Researcher: The site on this luciferase-like domain-containing protein from Corynebacterium variabile mixes strands, whose backbones need hydrogen-bond partners, with greasy helix side chains and a charged glutamate. How does a 63-residue minibinder satisfy them together?

The target sequence is: MFTLGSSGNSAGFAGQLGIGYAFAGFINPRAAKAALRSYRESFTATPFGPGTPQIILALNIVAAPTEEEALTLTWPNRAMWADLRAGKPGPVPLLADAASSLSQEQKDIPVHVEGLMLPQCLAGTPDSLRGQLRPFAEKFGVTEIMVQDALNDPELRSRSRALIAEALAGL

The starting binder is: MRRRRFGDLEVFSNISIKLDGRIYVALVVELKNGEVLVFRTEIDSPEDAEEAIRRLIERVLRR

Folding the sequences together gives this model.
Amino acid sequence: MFTLGSSGNSAGFAGQLGIGYAFAGFINPRAAKAALRSYRESFTATPFGPGTPQIILALNIVAAPTEEEALTLTWPNRAMWADLRAGKPGPVPLLADAASSLSQEQKDIPVHVEGLMLPQCLAGTPDSLRGQLRPFAEKFGVTEIMVQDALNDPELRSRSRALIAEALAGL
Amino acid sequence: MRRRRFGDLEVFSNISIKLDGRIYVALVVELKNGEVLVFRTEIDSPEDAEEAIRRLIERVLRR
Repeated sequence: MFTLGSSGNSAGFAGQLGIGYAFAGFINPRAAKAALRSYRESFTATPFGPGTPQIILALNIVAAPTEEEALTLTWPNRAMWADLRAGKPGPVPLLADAASSLSQEQKDIPVHVEGLMLPQCLAGTPDSLRGQLRPFAEKFGVTEIMVQDALNDPELRSRSRALIAEALAGL
Repeated sequence: MRRRRFGDLEVFSNISIKLDGRIYVALVVELKNGEVLVFRTEIDSPEDAEEAIRRLIERVLRR
């Protein structure tokens, strides 16, 4: 059993109940460090849970064979969120439509973890993603990544997911 | 990610990956009281995800 949350309050609750915690990094990436710390600090083994801390980190995350391509795969998700924030909710656009609608500034928004601070969307090669996610596994005991990729092309989506699995297998 | 409504339930499907590289499909069911239930089944490769999600929905939601 897991509680899904994006704040320190939900993390403390999950820890006190001794259940798993899923952090919604795609909603509130800036709160990840504090929430994961709160869950681990509050964790008590109970009959309701697995007896040990269990952490899912849910991310907007994509992978590609090169860093340049991985960056471009973030654009459909960025375009969707930009439209939502502008009051224009809709389906995830195709890559080509996102590429034409985003400004260069939006295309170049950072996609890497820095100082345990999650970006809105994480992207990279398998080696890059492994290096970025290793501190979350080692410091916070993250055991699982839930993948939100916003890729409508089934081949790109399958490739991205396989590369993420490759990255995680090397941890 | 695909979000669907089944009566009073909001349901969406996702893929999740353990740090040993094992791949799962996840069905996330949000209840009206704010509780979230996560159902998972292991798959061999990402290409299996759509069929595995379909089967998981049938098993959990009795379609």

Modeller: It starts by pairing its second strand with the target strand around Ile145 and Val147. Every structure and outcome here is computed, and no experiment backs them.

Researcher: The first round is p.Ile15Val+p.Glu47Leu. Is that variant a stronger or weaker binder than the parent sequence?

Modeller: Neither; it is predicted to be about on par, so the parent stays. In the binder's second strand, Val15 keeps the backbone hydrogen bond to target Val147 and the contact with target Arg161, but no longer packs against Val147. In the binder's helix, Leu47 rests on target Ser158, which Glu47 only grazes.

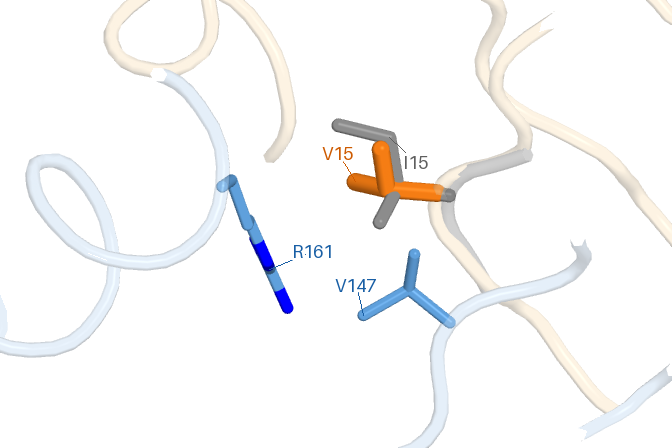
The p.Ile15Val edit beside target Val147 and Arg161, with the old side chain gray, the new one orange and target residues blue. In every panel, a dashed line is a polar contact in that particular model; only those that persist from model to model count as bonds in the text.

Researcher: Is p.Ile17Gly+p.Glu47Met expected to increase affinity?

Modeller: No; a large decrease is expected, with no reliable pose. Binder Ile17 bonds through its backbone to target Ile145 and lies against the target helix at Ile164, Ala165 and Leu168. Glycine removes that hydrophobic side chain and favors strands poorly, making it the likelier cause, though the edits come together.

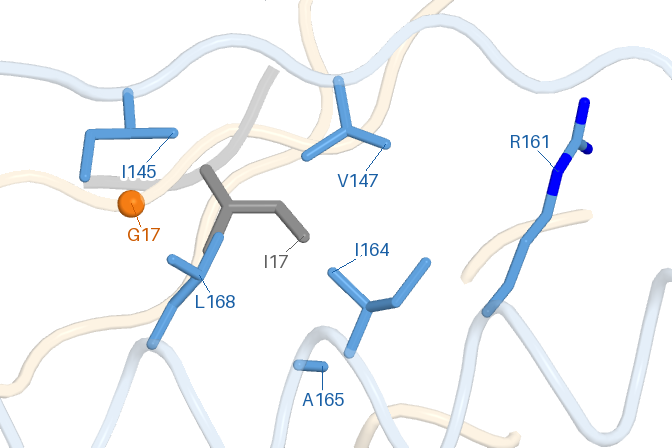
The p.Ile17Gly edit among target Ile145, Ile164, Ala165 and Leu168.

Researcher: Does p.Ile15Tyr+p.Ser16His hurt or help binding?

Modeller: It hurts, in the prediction, and the pose becomes uncertain. Binder Ile15 packs against target Val147 and Arg161, while binder Ser16 hydrogen-bonds to target Glu144 and touches Met146. Two rings may crowd the paired strands, but I cannot separate their effects.

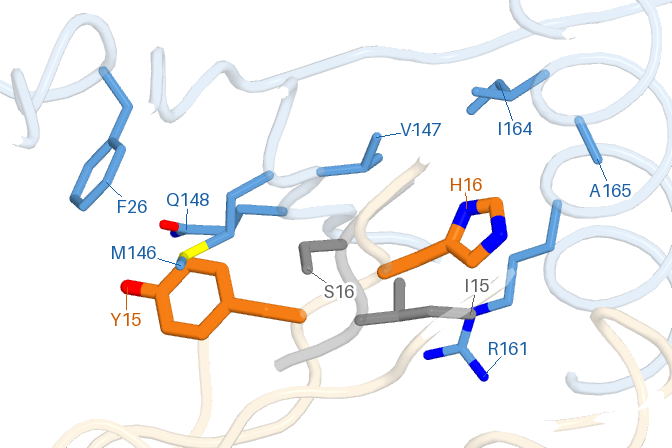
The p.Ile15Tyr+p.Ser16His edits near target Met146, Val147 and Arg161.

Researcher: How would you describe the impact of p.Met1Pro?

Modeller: Negligible, most likely, so it is not kept. The binder's terminal Met1 touches target Gln148, whereas proline finds no lasting partner, and binder Phe12 picks up target Met146. The terminal contact seems dispensable.

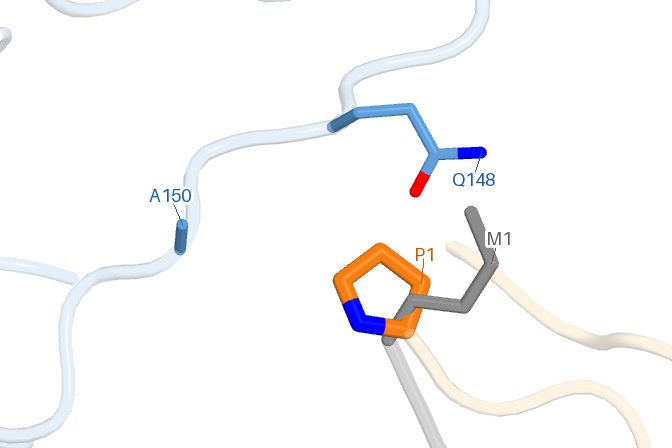
The p.Met1Pro edit near target Gln148 and Ala150.

Researcher: Is the p.Asp20Ile variant stronger or weaker?

Modeller: Far weaker by prediction, with no dependable placement. Binder Asp20 sits in a loop and only brushes target Leu168 and Ala169, so contacts do not explain this. Aspartate often suits turns that a branched isoleucine might strain.

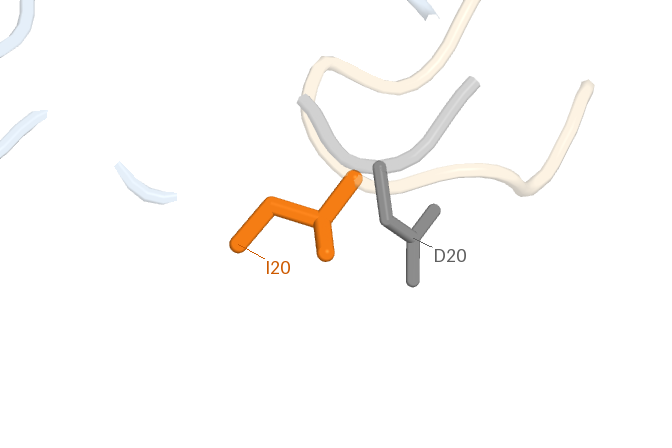
The p.Asp20Ile edit, with no target residue close enough to be drawn.

Researcher: Should p.Ile17Glu raise affinity?

Modeller: No; a large drop is expected, and no trustworthy pose emerges. The edit puts a carboxylate where binder Ile17 meets target Ile164, Ala165 and Leu168. Stripping water from a charge in such nonpolar surroundings is probably too costly.

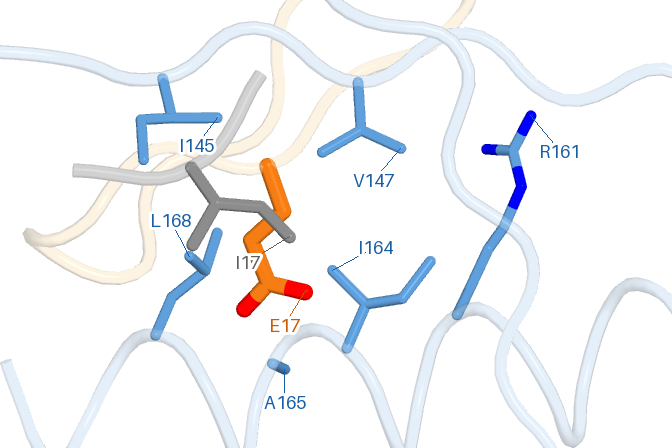
The p.Ile17Glu edit facing target Ile164, Ala165 and Leu168.

Researcher: Does p.Asn14Lys hurt or help?

Modeller: It is predicted to help, and it joins the parent sequence. In the binder's second strand, Asn14 packs on target Met146. Lysine keeps that, reaches target Phe26 and hydrogen-bonds to target Gln148, plausibly because it offers a long hydrocarbon stem with a polar tip.

The binder's fourth strand also gains backbone bonds, from Val36 to target Thr3 and Leu4 and from Val38 to target Phe2. These may contribute, despite losses that include the salt bridge from binder Glu50 to target Arg157.

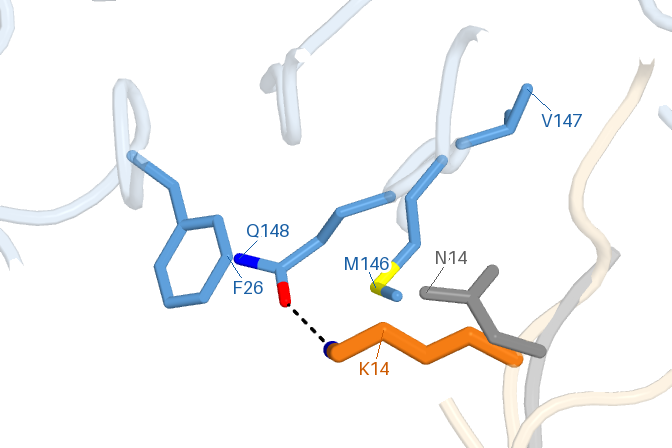
The p.Asn14Lys edit with target Phe26, Met146 and Gln148.

Researcher: What is the impact of p.Arg40Lys?

Modeller: Negative, most likely. Arg40, in the binder's fourth strand, forms a salt bridge with target Glu144 and packs against both it and target Phe2. Lysine keeps the bridge but loses the packing, and the new backbone bonds from binder Val36 and Val38 disappear. Positive charge alone seems insufficient.

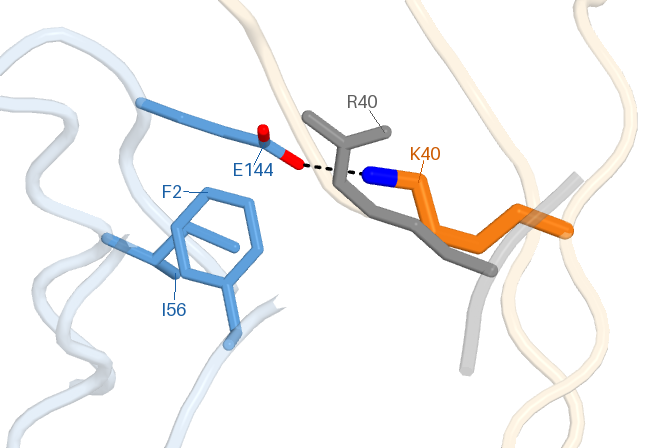
The p.Arg40Lys edit with target Phe2, Ile56 and Glu144.

Researcher: Is p.Ile15Val+p.Leu19Lys stronger or weaker than the parent?

Modeller: It is modelled as much weaker, without a credible pose. Binder Leu19, in a loop, bonds through its backbone to target Thr143 and nestles against target Leu168 and Leu171. A charge beside those leucines is the likelier problem, since Val15 is tolerated in the first round, albeit in a different combination.

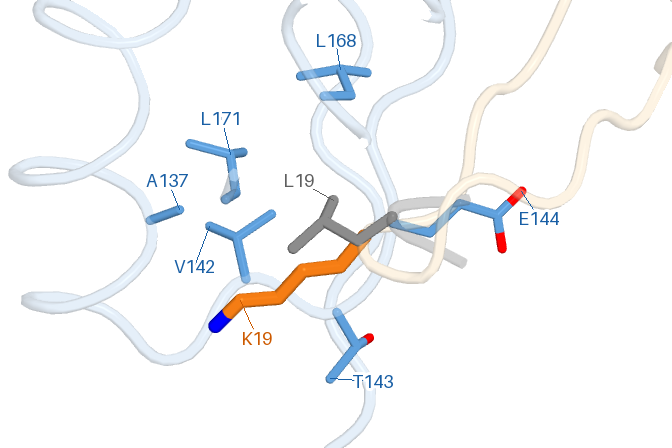
The p.Leu19Lys edit near target Thr143, Leu168 and Leu171.

Researcher: Is an increase in affinity expected from p.Arg40His?

Modeller: No; a decrease is expected. Histidine touches and hydrogen-bonds to target Glu144, but lacks the salt bridge and the contact with target Phe2. Binder Val28 gains target Met146, while binder Leu19 loses target Leu171 and binder Val36 loses its bond to target Thr3. With the lysine result, this suggests that arginine's reach and flat, charged head both matter.

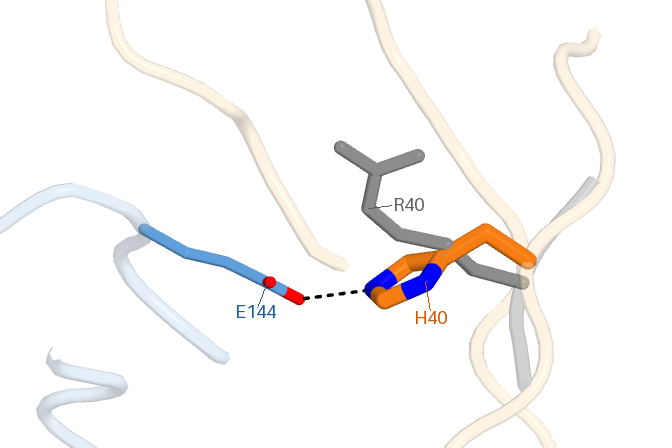
The p.Arg40His edit beside target Glu144, with the old binder laid onto the new pose.

Researcher: Does p.Ile17Glu hurt or help now that the parent carries Lys14?

Modeller: It is again predicted to hurt badly, leaving no reliable pose. Lys14 apparently cannot compensate for a charge replacing binder Ile17 against the nonpolar target helix.

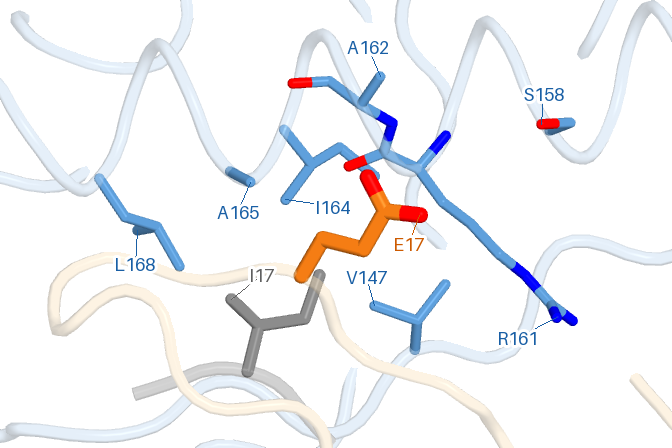
The p.Ile17Glu edit near target Ile164, Ala165 and Leu168, with the variant laid onto the earlier design's pose.

Researcher: How would you describe the effect of p.Tyr24Asp+p.Leu37Ser?

Modeller: Strongly negative, most likely, with the placement unresolved. Tyr24, in the binder's third strand, only skims target Glu144, and Leu37, in the fourth, skims target Met1, Phe2 and Thr3. Such light contacts explain little. Small polar replacements might destabilize the binder's sheet, or aspartate might repel Glu144.

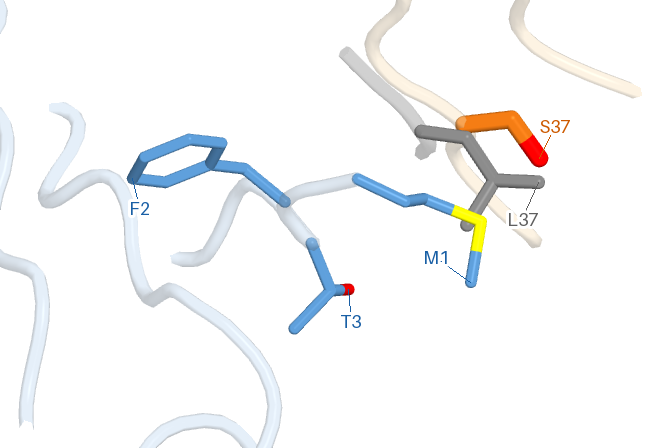
The p.Leu37Ser edit near target Met1, Phe2 and Thr3, with the variant laid onto the earlier design's pose.

Researcher: Is the p.Leu37Phe variant stronger or weaker?

Modeller: Stronger, by prediction, and it becomes the parent sequence. Where binder Leu37 hardly reaches the target's first residues, phenylalanine packs against target Thr3. The larger ring probably closes a gap beside that strand.

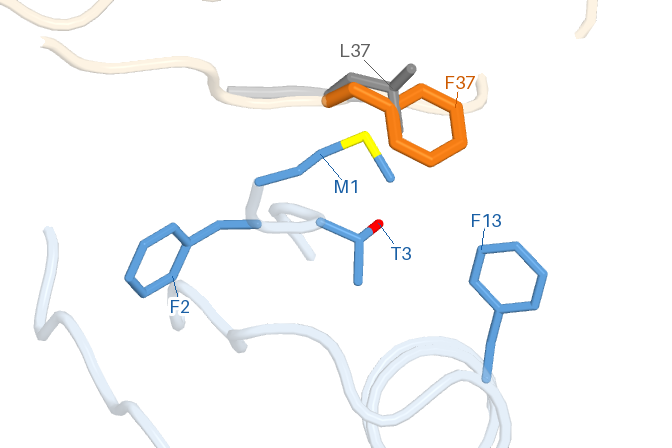
The p.Leu37Phe edit with target Met1, Phe2, Thr3 and Phe13.

Researcher: Is p.Leu19Phe expected to increase affinity?

Modeller: Yes, an increase is expected, and the edit is carried forward. Binder Phe19 retains the backbone bond to target Thr143 and the packing on Thr143, Leu168 and Leu171, while adding target Ala137, Val142, Glu144 and Ile145. It appears to fill the hydrophobic space between the target's helices and strand more completely.

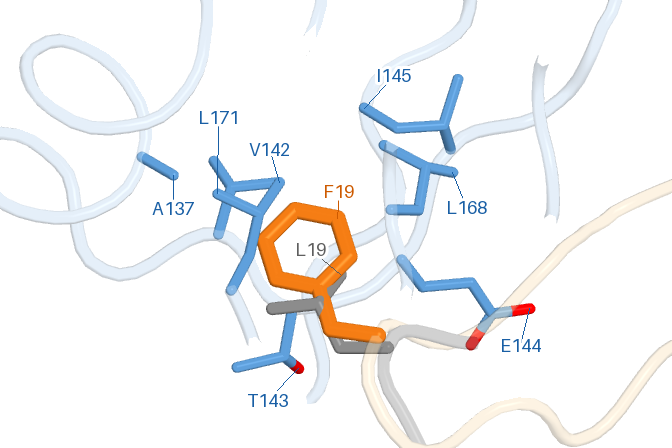
The p.Leu19Phe edit among target Ala137, Val142, Ile145, Leu168 and Leu171.

Researcher: Does p.Phe19Met hurt or help?

Modeller: Neither, as modelled, so Phe19 stays. Methionine gives up target Glu144 and Ile145 but keeps the rest, including Ala137 and Val142, and binder Ile17 gains contact with target Ile164. Nonpolar reach may matter more here than aromaticity.

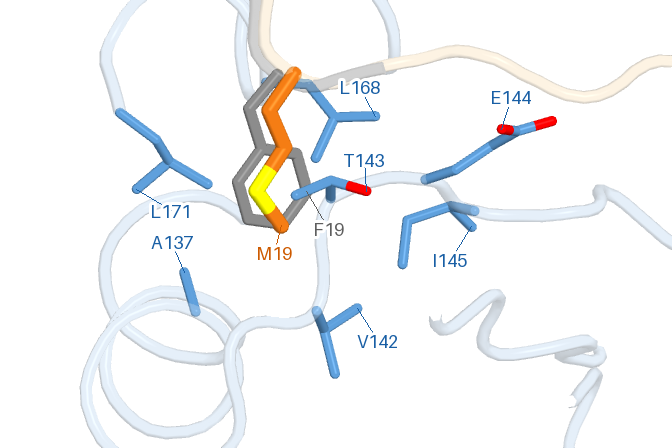
The p.Phe19Met edit among target Ala137, Val142, Leu168 and Leu171.

Researcher: What impact does p.Val38Ile have?

Modeller: Most likely a negligible one, and the parent keeps Val38. Both residues bond through the backbone to target Phe2 and pack on target Met146. Isoleucine also reaches target Leu4, and binder Ile17 again touches target Ile164, but extra contact brings no clear predicted gain.

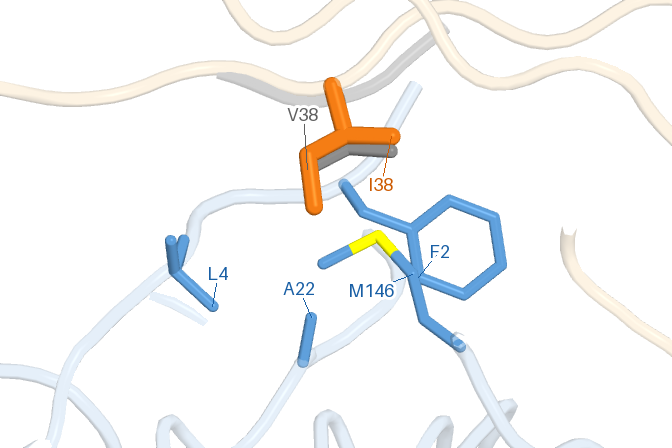
The p.Val38Ile edit with target Phe2, Leu4 and Met146.

Researcher: Is p.Lys18Tyr a stronger or weaker binder?

Modeller: Far weaker in the prediction, with no convincing pose. Lys18, in the binder's second strand, lies against target Glu144. A rigid ring might crowd the strand pairing, though that contact alone does not explain so large a loss.

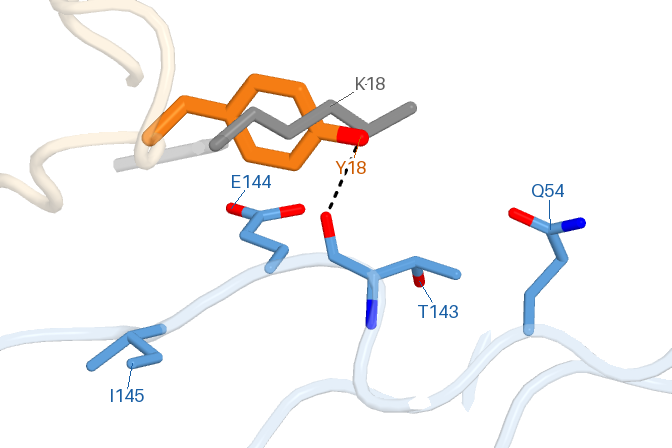
The p.Lys18Tyr edit near target Gln54, Thr143, Glu144 and Ile145.

Researcher: Should p.Lys18Asp+p.Val36Thr increase affinity?

Modeller: Yes, an increase is expected, and both edits enter the parent sequence. Binder Asp18 still touches target Glu144, and binder Thr36 keeps valine's backbone bond and packing with target Leu4, while binder Ile15 loses target Arg161. These contacts do not account for the gain, and neither edit can be credited alone. With an acid tolerated here, lost positive charge seems an unlikely explanation for the tyrosine result.

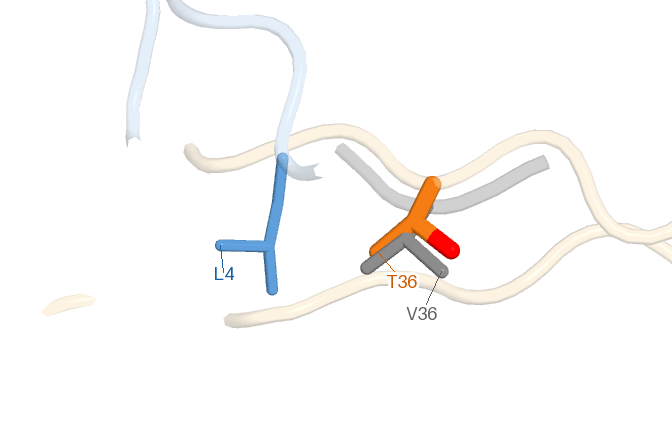
The p.Val36Thr edit beside target Leu4.

Researcher: Does p.Ile17Leu+p.Arg40Tyr hurt or help?

Modeller: It is predicted to hurt severely, with no secure pose, so the parent stands. Leucine changes the branching where binder Ile17 meets target Ala165 and Leu168, and tyrosine cannot make binder Arg40's salt bridge with target Glu144. Either could be responsible.

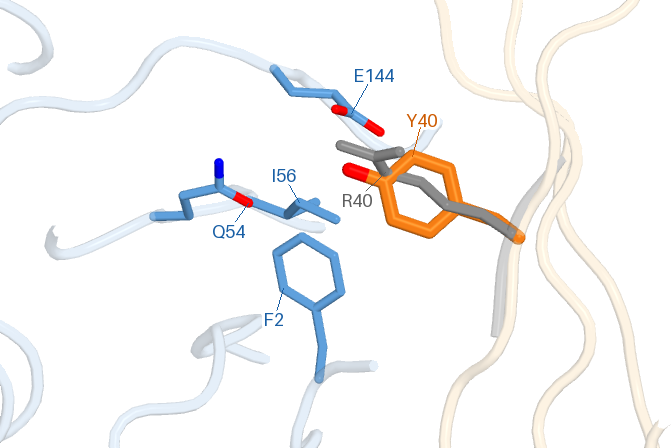
The p.Arg40Tyr edit near target Phe2 and Glu144, with the variant laid onto the earlier design's pose.

Researcher: Which design comes out best overall?

Modeller: The one carrying p.Asn14Lys+p.Lys18Asp+p.Leu19Phe+p.Val36Thr+p.Leu37Phe. It is predicted to bind far better than the start, with a confidently modelled interface.

Its sequence is: MRRRRFGDLEVFSKISIDFDGRIYVALVVELKNGETFVFRTEIDSPEDAEEAIRRLIERVLRR

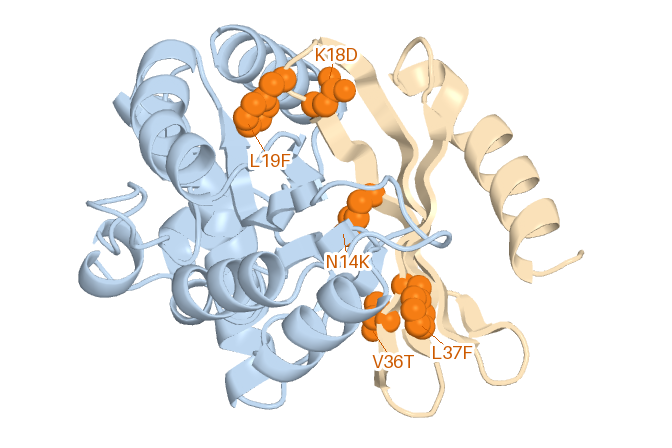
The whole final complex, with the target pale blue, the binder pale orange and side chains that differ from the start as orange spheres.

Researcher: So what does this target want from a binder?

Modeller: The predictions favor backbone pairing along two stretches: binder positions 15, 17 and 19 with target Val147, Ile145 and Thr143, and binder positions 36 and 38 with target Leu4 and Phe2.

On that frame, they favor binder Ile17 against target Ala165 and Leu168, phenylalanine or methionine at 19 reaching target Ala137, Val142 and Leu171, and phenylalanine at 37, which ends up against target Met1 and Phe13. Valine or isoleucine serves at 38. The favored polar partners are binder Lys14 for target Gln148, and binder Arg40, with Ser16 alongside, for target Glu144. Asp18 and Thr36 are supported only as a pair.

The predictions argue against glutamate at binder position 17, tyrosine at 18, isoleucine at 20, and lysine or histidine at 40. On evidence from combined edits only, they also discourage glycine at 17, lysine at 19, rings at both 15 and 16, and small polar residues at both 24 and 37.